# Designing an antibody Fv against exodeoxyribonuclease VII

The target is the large subunit of exodeoxyribonuclease VII from Verrucomicrobiales.

Target sequence: MDLFSRPKTPEEKTLSVTQLLRRMKNLLEVQVGEVWIEGEVSNLKKQGSGHWYFSLKDEGAQIQCAMFGARKRQGAEALEDGAKVRIFAEASVYEARGQLQVIVQKGGARWHG

Starting Fv, with heavy (HC) and light (LC) chains each numbered sequentially: VH: EVKLHQSGAELVNPGASVKISCKAPGYDFVEYNMEWVKQRPGHGLEWIGEIDPESGKTNYNEKFKDKATFTADTSSNTAYMQLSSLTSDDSAVYYCAKNRSRYWGQGTTVTVSS VL: DIELTQSPSSMYASLGERVTITCKASQDIFNLVNWFQQKPGKSPKTLIYHASRLFDGVPSRFSGSGSGQDYSLIISSLEFEDMGIYYCLQALDSPYTFGGGTKLELK

Structure prediction before any mutation:
């Protein structure tokens, strides 16, 4: 993707906020994709639906995480508040609030680090 | 594989409405928007729009915004599409789909009697 | 709306033949292309996503390539069960749009 180069067109499309966020979400999915991320779990919420929500942070940043059907996923048992973990997750956007997030596919071994 | 299950075929009168359901596994239901696609014989595939099942927010293809209405029920993991003011042009197979049309339901045939 | 032009609209091919189906977008779609196979009376089945990623459970004889505006679906060695209609879809911007389809028939 080349965000700094675009073809000249006879009409430049004006995007709605919804259209812009959808494009950003779709581009993140293809260009960043799924990655391993390490950090510390905070504010873990385990909803009765089986969906878990938490923040993953380090000294410089934090990102919101969603893990759907968490108990069925590999490594979910490592996720506790304060735990230092590695997660495999898809880069995404929570469109309703325009927020970066990751969709967690699986957890990994803890690290103490 | 995500399995999407749709309600059965419908034979309806012109001017009536029809409501099609699509049930997804609970862990997938809120992860991706539910999308709807129309296929008429010989006319290919048309994306109708989508609903975010968690917030209820919808995004309609402008062509269908006065025809289709989406709803979702997270307690039953079921999404719905209502088609209104049916005409013969609405006779088609309608699919639900998820994850940018990567997972597809089995289709629901709607036949509007002439 | 982003237009997708599929070529050819129909074709005949022999068992074991390499088949190539093309999809041209009206603008750069950054590899946000899905490919589907649809058999008569069945729902579409995803073959390829992100232009070149093989969907789970799809035979390795299927592959995808391309970039920018130009994308291809390739069947390396045609098998009997590969008959059907093939569609591309752009997933960059809503409304998502499909190509017109390619009907693949055995000679």
């Amino acid at each position: 993707m080349d965000l700094f180069s675009r073809p000249k067109t006879p009409e430049e499309k004006t995007l709605s906020v919804t259209q812009l966020l959808r494009r950003m979400k779709n581009l993140l999915e293809v260009q960043v994709g799924e990655v391993w991320i390490e950090g510390e779990v905070s504010n873990l919420k385990k909803q009765g639906s089986g969906h878990w929500y938490f923040s993953l942070k380090d000294e410089g940043a934090q990102i919101q995480c969603a893990m759907f059907g968490a108990r069925k996923r590999q490594g979910a048992e490592a996720l506790e508040d304060g735990a230092k973990v590695r997660i495999f997750a898809e880069a995404s956007v929570y469109e309703a609030r325009g927020q970066l997030q990751v969709i967690v596919q699986k957890g990994g071994a803890r690290w103490h680090g | 594989e995500v399995k999407l299950h749709q309600s059965g075929a419908e034979l309806v009168n012109p001017g009536a409405s029809v409501k099609i359901s699509c049930k997804a596994p609970g862990y997938d239901f809120v992860e991706y928007n539910m999308e709807w696609v129309k296929q008429r014989p010989g006319h290919g595939l048309e994306w109708i729009g989508e609903i975010d099942p968690e917030s209820g927010k919808t995004n309609y293809n402008e062509k269908f915004k006065d025809k289709a209405t989406f709803t979702a029920d997270t307690s039953s993991n079921t999404a719905y599409m209502q088609l209104s003011s049916l005409t013969s042009d609405d006779s088609a197979v309608y699919y639900c789909a998820k994850n940018r049309s990567r997972y597809w339901g089995q289709g629901t045939t709607v036949t509007v009697s002439s | 709306d982003i237009e997708l032009t599929q070529s050819p609209s129909s074709m005949y091919a022999s068992l074991g033949e390499r088949v190539t189906i093309t999809c041209k977008a009206s603008q750069d779609i950054f590899n946000l292309v899905n490919w589907f196979q649809q058999k008569p009376g069945k729902s579409p089945k995803t073959l390829i996503y992100h232009a070149s990623r093989l969907f789970d459970g799809v035979p390795s004889r299927f592959s995808g390539s391309g970039s920018g505006q130009d994308y291809s679906l390739i069947i390396s060695s045609l098998e009997f069960e590969d008959m059907g209609i093939y569609y591309c879809l752009q997933a960059l911007d809503s409304p998502y749009t499909f190509g017109g389809g390619t009907k693949l028939e055995l000679k």

Every structure and outcome here comes from a computational prediction, and none from an assay.

## Step 1

Q: Are HC V30Y, HC E50A and LC L92S bad news for predicted binding?

A: Yes, very bad news, so the starting design remains the template, the best design so far. In it, HC V30 rests against target H51 and F68, and HC E50 forms a salt bridge with target R22. LC L92 lies against target R23 and L27 and makes a backbone hydrogen bond to target N26. The variant cannot be placed reliably. Removing a charge partner and a hydrophobic side chain may both hurt, but no substitution is tested alone.

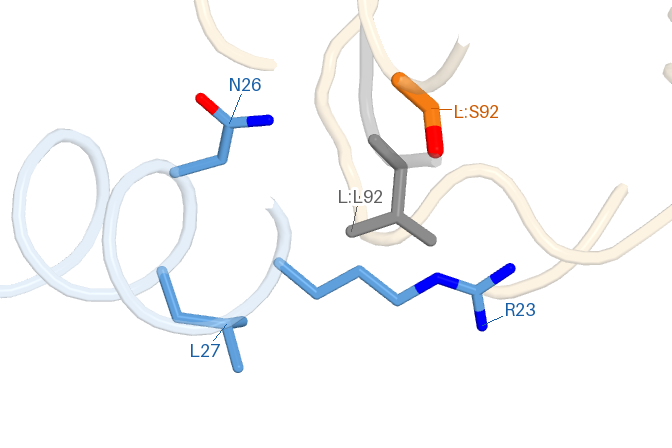
LC L92S beside target R23, N26 and L27, with the old side chain grey, the new one orange and target residues blue. Dashes in these pictures mark polar contacts in a single prediction; a bond that most other predictions lack is treated as absent in the text.

## Step 2

Q: True or false: with HC Y27R, HC N33P and LC F30G, predicted binding falls below the template's.

A: True, it falls, and the template stays. HC Y27 and N33 only graze the target, while LC F30 leans on target L27. No dependable pose emerges. Glycine may cost that hydrophobic contact, and proline may distort the first HC loop.

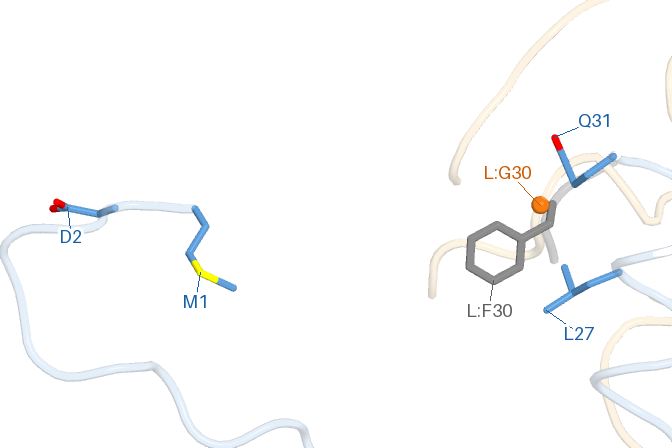
LC F30G with target L27 and Q31.

## Step 3

Q: Is modelled complex formation favoured or disfavoured by HC V30L, E31K and E54Q?

A: Neither; it is about the same, and the template is kept. HC E31 lies against target F68 and I103 and pairs with target R73, whereas lysine merely brushes target E90 and Q105. HC L30 keeps only a faint touch on target H51, and LC Y96 loses its hydrogen bond to target R22. HC Q54, however, settles against target F68, which may offset the losses.

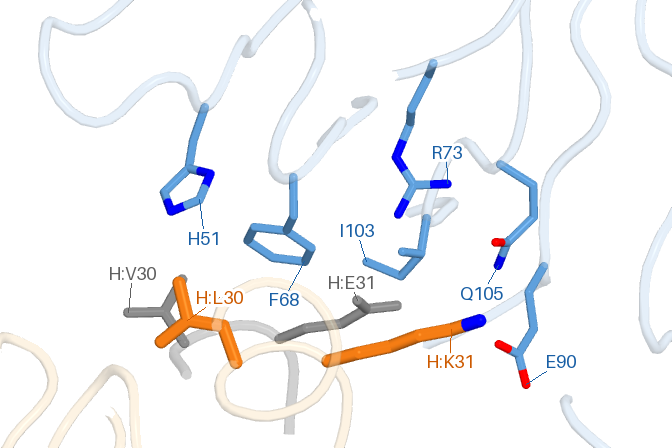
HC E31K and V30L with target H51, F68, R73 and E90.

## Step 4

Q: After HC E54Q and K57V, how well is the Fv expected to bind?

A: Probably better than before, and this becomes the template. HC E54 hardly reaches target Y53, while the neutral glutamine rests on target F68. HC K57 has no lasting contact, and valine just grazes target A96. HC N59 also gains contact with target T18. Uncharged side chains may suit these aromatic and nonpolar neighbours, though the credit belongs to the pair.

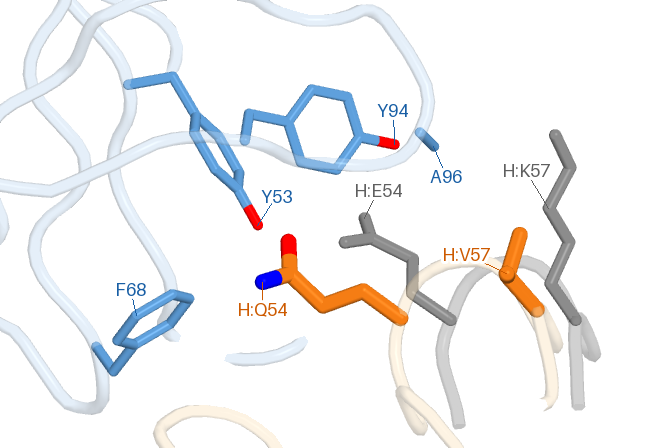
HC E54Q and K57V with target Y53, F68, Y94 and A96.

## Step 5

Q: Suppose someone swaps in HC Y32S, LC F30L and LC N31K. Is that an upgrade for predicted binding?

A: No, a downgrade, and it is dropped. Serine loses HC Y32's faint contact with target E90. LC L30 still meets target L27, and LC K31 skims target V30 as asparagine does. Elsewhere, HC E31 loses a hydrogen bond to target Q105, and LC L92 leaves target R23. The direct contacts explain little, so these indirect losses may matter.

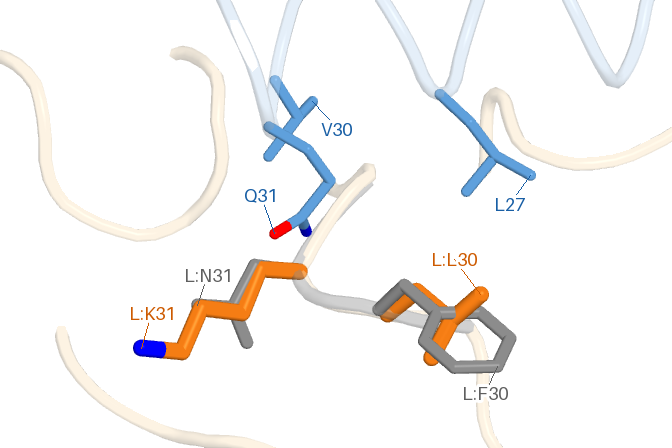
LC F30L and N31K with target L27, V30 and Q31.

## Step 6

Q: Do LC L32F and Y96P spell bad news for modelled binding?

A: Yes, it is far worse than the template's. LC L32 fits against N26, L27 and V30 on a target helix, and LC Y96 hydrogen-bonds to that same N26. The variant has no trustworthy placement. Phenylalanine may crowd the helix, and proline lacks tyrosine's hydroxyl.

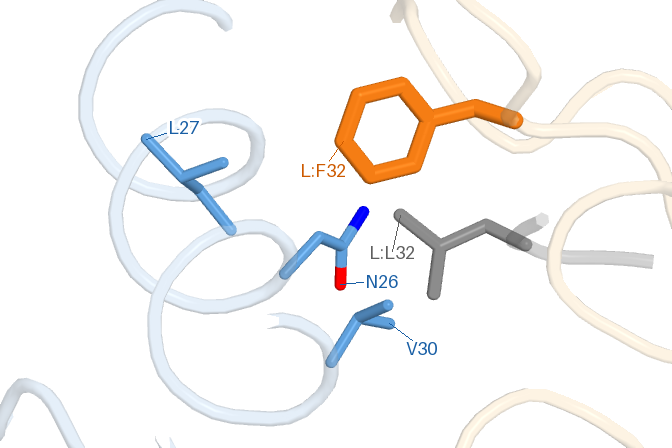
LC L32F with target N26, L27 and V30.

## Step 7

Q: True or false: with LC L92Y, D93S and S94N, the Fv is no longer predicted to bind as well as the template.

A: True, and the variant is set aside. LC Y92 keeps leucine's contacts, and LC N94 adds hydrogen bonds to target Q19 and R22. But LC S93 trades a salt bridge with target R23 for a hydrogen bond, LC L32 leaves target L27, and LC Y96 loses target N26. These losses seem to outweigh the gains, even with a new hydrogen bond from LC H50 to target E29.

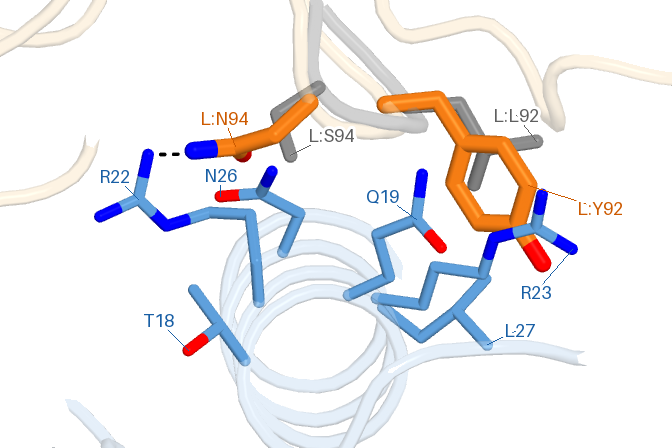
LC L92Y and S94N with target Q19, R22, R23, N26 and L27.

## Step 8

Q: Do HC E31A and LC F30L favour or disfavour the predicted complex?

A: They disfavour it, so the template holds. HC A31 keeps target F68 but gives up glutamate's contacts with target R73, I103 and Q105. LC L30 stays on target L27 and adds a backbone hydrogen bond to target Q31. Gains elsewhere, at target E90, R22 and Y94, do not rescue the design. Alanine is plausibly too short, although LC F30L also features in the decline at step 5.

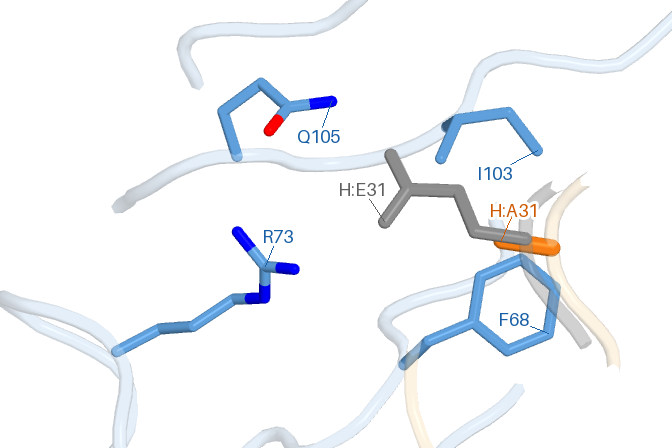
HC E31A with target F68, R73, I103 and Q105.

## Step 9

Q: After HC V57K and R100M, how well should the modelled Fv bind?

A: Probably far less well than the template. HC V57 only brushes target A96, but HC R100 hydrogen-bonds to target N26 and forms a salt bridge with target E29. The variant finds no reliable pose. Since the starting design docks with HC K57, the likelier cause is losing the positive charge facing target E29.

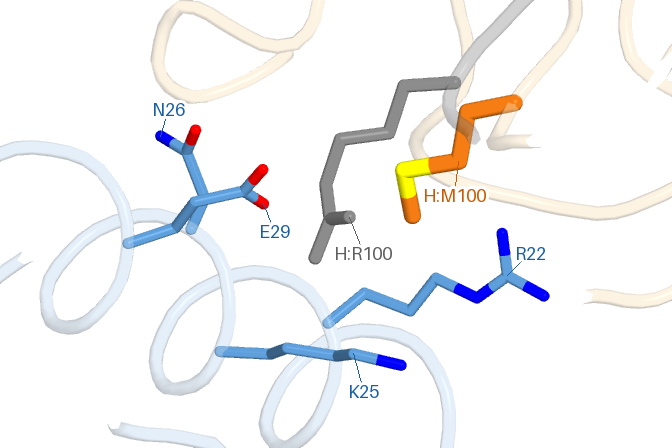
HC R100M with target R22, K25, N26 and E29.

## Step 10

Q: Suppose HC V30T, HC E31F and LC Y96H go in. Would predicted binding get an upgrade?

A: No, a large downgrade, and none is kept. With the variant's placement uncertain, only the old contacts offer clues. Threonine brings polarity where HC V30 meets target H51 and F68. Phenylalanine cannot replace HC E31's salt bridge with target R73, and histidine may fall short of LC Y96's partner, target N26.

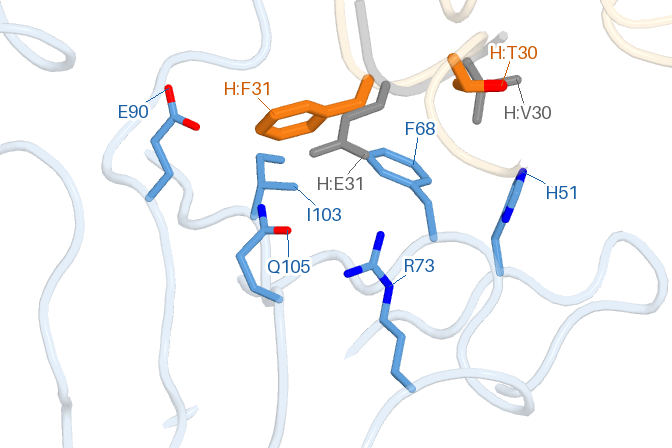
HC E31F and V30T with target H51, F68, R73 and I103.

## Step 11

Q: Are HC R100W, LC N31Y and LC L92Y bad news for computed binding?

A: Yes, it drops far below the template's, and no convincing pose remains. LC N31 scarcely touches target V30, and LC Y92 preserves leucine's contacts in step 7. Suspicion therefore falls on HC R100W, which puts a bulky, neutral ring in place of a salt bridge to target E29, though its effect is not isolated.

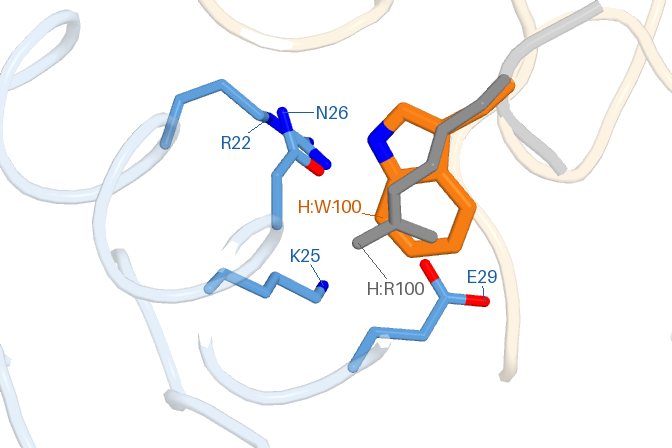
HC R100W, with the variant laid onto the earlier design's pose, beside target R22, K25, N26 and E29.

## Step 12

Q: True or false: with HC V30L, N99R and R100P, predicted binding is weaker than the template's.

A: False; it is stronger, and all three enter the template. HC N99 barely reaches target E29, but arginine there takes over the salt bridge that HC P100 cannot make. HC L30 keeps valine's contacts with target H51 and F68. Target K25 gains a hydrogen bond from HC N33 and a salt bridge from HC D52, while HC E50 settles against target R22. Read with steps 9 and 11, this suggests that HC R100 can go provided a neighbour replaces its charge.

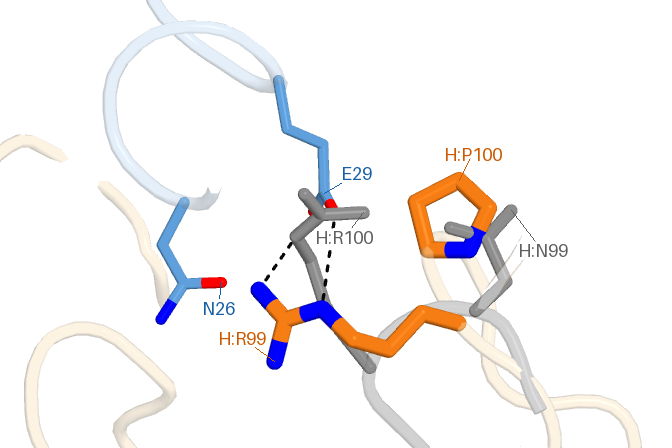
HC R100P and N99R, with the old binder laid onto the new pose, beside target N26 and E29.

## Step 13

Q: Is predicted complex formation favoured or disfavoured by HC S55Y and N59V?

A: Disfavoured, and neither is retained. HC Y55 touches target Y94 and A96 as serine does, and HC V59 remains marginal near target R22. Their neighbours suffer: HC Q54 loses target Y94 and Q101, and HC V57 loses a backbone hydrogen bond to target R22. HC E31 regains target Q105, but the larger ring may displace the second HC loop.

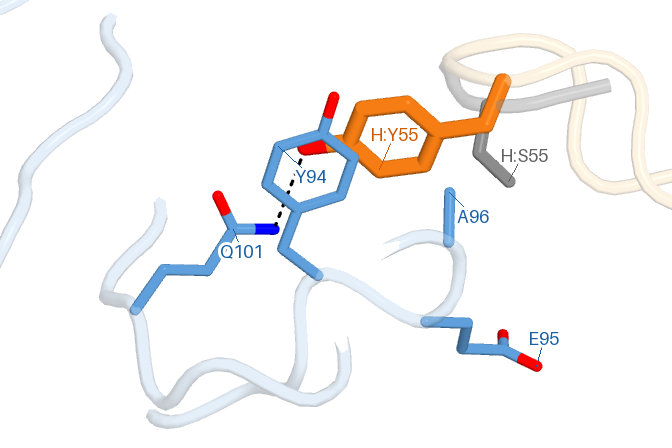
HC S55Y with target Y94, E95, A96 and Q101.

## Step 14

Q: After HC E31K, HC S101A and LC F30Y, how well is the Fv predicted to bind?

A: Probably better than before, making this the template. HC K31 gives up target F68 and R73, forms salt bridges with target E34 and E90, and lies along target I103 and Q105. HC V57 gains target E95. HC position 101 stays out of steady contact, and LC Y30 keeps phenylalanine's contacts with target L27 and Q31. The charge reversal is the likeliest contributor, but context seems to matter, since the same lysine forms neither bridge in step 3.

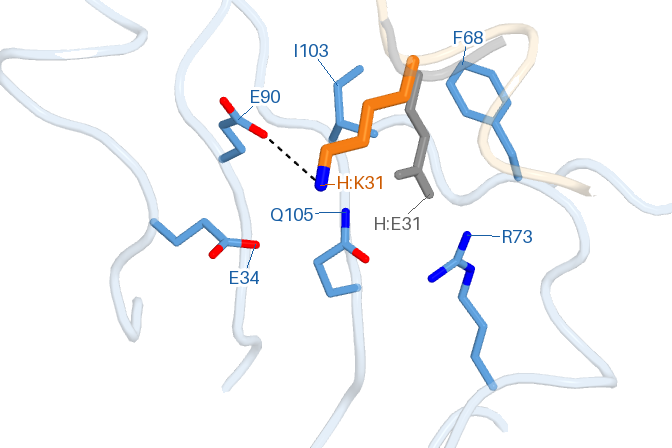
HC E31K with target E34, R73, E90, I103 and Q105.

## Step 15

Q: Suppose someone introduces HC E50D, HC R99K and LC Q27L. Is that an upgrade for modelled binding?

A: No, a downgrade, leaving the template in place. HC D50 keeps the salt bridge with target R22 but loses glutamate's packing. HC K99 abandons target N26 and E29, and LC L27 hardly touches the target. Contacts with target Q101 and E95 also go, as does LC H50's hydrogen bond to target E29. Every charge is conserved, so reach and shape probably matter too.

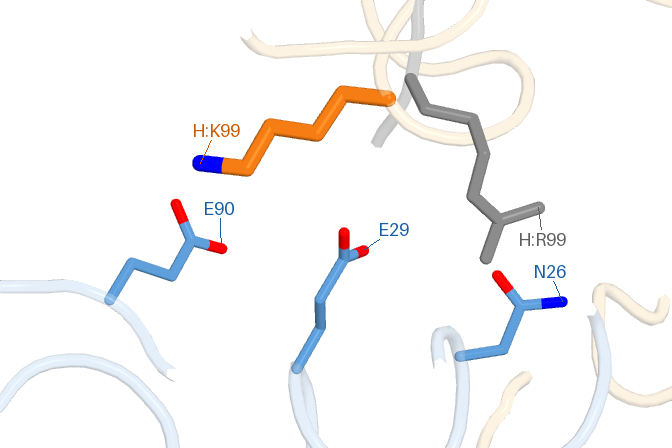
HC R99K with target N26, E29 and E90.

## Step 16

Q: Would HC Y27E, Y32H and D52Y be bad news for predicted binding?

A: Yes, and the template stands. HC E27 gains a salt bridge with target K72, and HC H32 preserves tyrosine's contacts with target E90. HC Y52 lies against target K25 and E95 and hydrogen-bonds to target Q101, but forfeits aspartate's salt bridge with target K25. HC V57 also loses target E95. The missing charge pair may outweigh the added contacts.

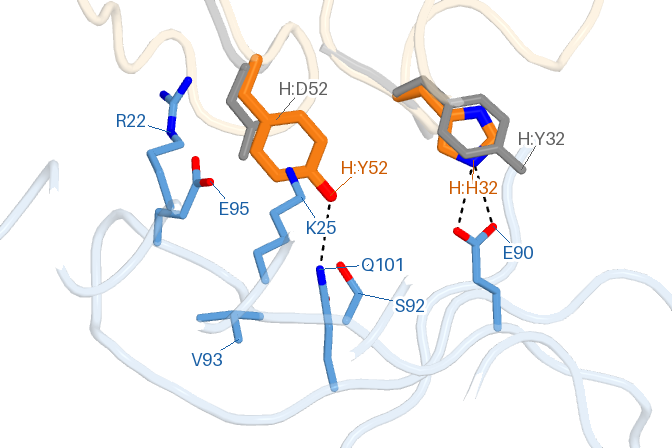
HC D52Y and Y32H with target K25, E90, E95 and Q101.

## Step 17

Q: True or false: with HC Y32P and LC D93T, the Fv is expected to bind less well than the template.

A: True, by a large margin, and both are discarded. Proline removes HC Y32's hydrogen bond and packing with target E90. Threonine reduces LC D93's packing and salt bridge with target R23 to a hydrogen bond. HC K31 also loses target E34, and HC V57 loses target E95. Disturbing two separate patches may explain the size of the fall.

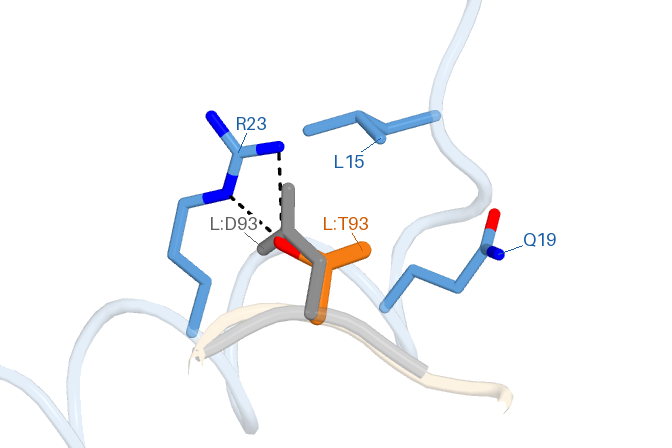
LC D93T with target L15, Q19 and R23.

## Step 18

Q: Is the modelled complex favoured or disfavoured by HC N33D, HC R99K and LC Q27V?

A: Disfavoured, so the template is unchanged. Locally, much looks attractive. HC D33 turns a hydrogen bond with target K25 into salt bridges with target R22 and K25, HC K99 holds target N26 and E29, and LC V27 reaches target T9 and P10. However, HC D33 sits near the like-charged target E95, and HC K31 loses both salt bridges and its contact with target I103. These costs may dominate.

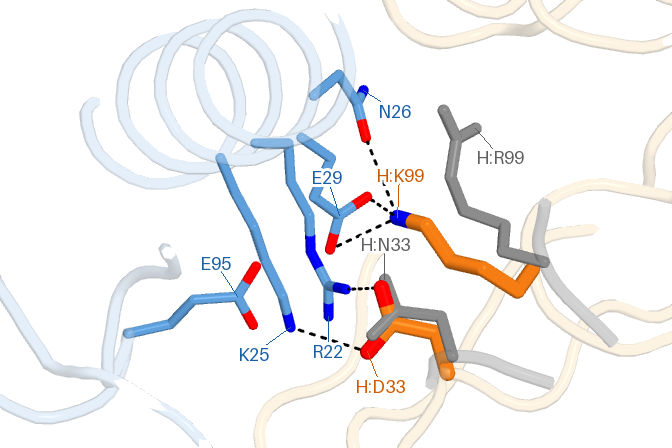
HC N33D and R99K with target R22, K25, N26, E29 and E95.

## What this target wants

The best design comes from step 14. It carries HC V30L, E31K, E54Q, K57V, N99R, R100P and S101A, plus LC F30Y. Its predicted binding is far better than the starting design's, with moderate confidence in the modelled interface.

Final sequence: VH: EVKLHQSGAELVNPGASVKISCKAPGYDFLKYNMEWVKQRPGHGLEWIGEIDPQSGVTNYNEKFKDKATFTADTSSNTAYMQLSSLTSDDSAVYYCAKRPARYWGQGTTVTVSS VL: DIELTQSPSSMYASLGERVTITCKASQDIYNLVNWFQQKPGKSPKTLIYHASRLFDGVPSRFSGSGSGQDYSLIISSLEFEDMGIYYCLQALDSPYTFGGGTKLELK

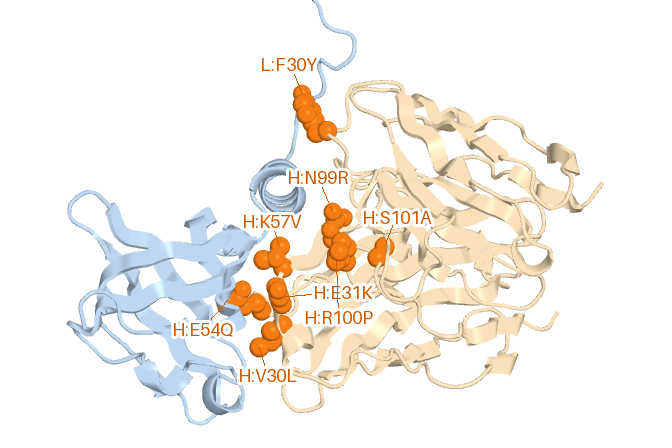
The whole final complex, with the target pale blue, the binder pale orange and side chains that differ from the start as orange spheres.

Along the target helix, the predictions favour matched charges: HC E50 for target R22, HC D52 for target K25, LC D93 for target R23, and HC R99 for target E29. They also favour an aromatic ring at LC 30 and leucines at LC 32 and 92 around target L27. Target N26 takes hydrogen bonds from HC R99, LC Y96 and the backbone of LC A91 and L92.

On the target's strands and loops, the predictions favour HC K31 for target E34 and E90, with HC Y32 also bonding to the latter. An aliphatic side chain at HC 30 suits target H51 and F68. Neutral HC Q54, small HC S55 and nonpolar HC V57 fit the surface around target F68, Y94 and A96.

Because substitutions always come in groups, the cautions are inferences. The predictions argue against removing the arginine at HC 99 or 100 without a replacement, neutralising the acids that face the helix, and adding bulk at HC 55 or LC 32. Proline appears in poorer designs at HC 32, HC 33 and LC 96, though it is accepted at HC 100 beside HC R99. Above all, they favour gaining contacts while keeping existing salt bridges or replacing them with new ones.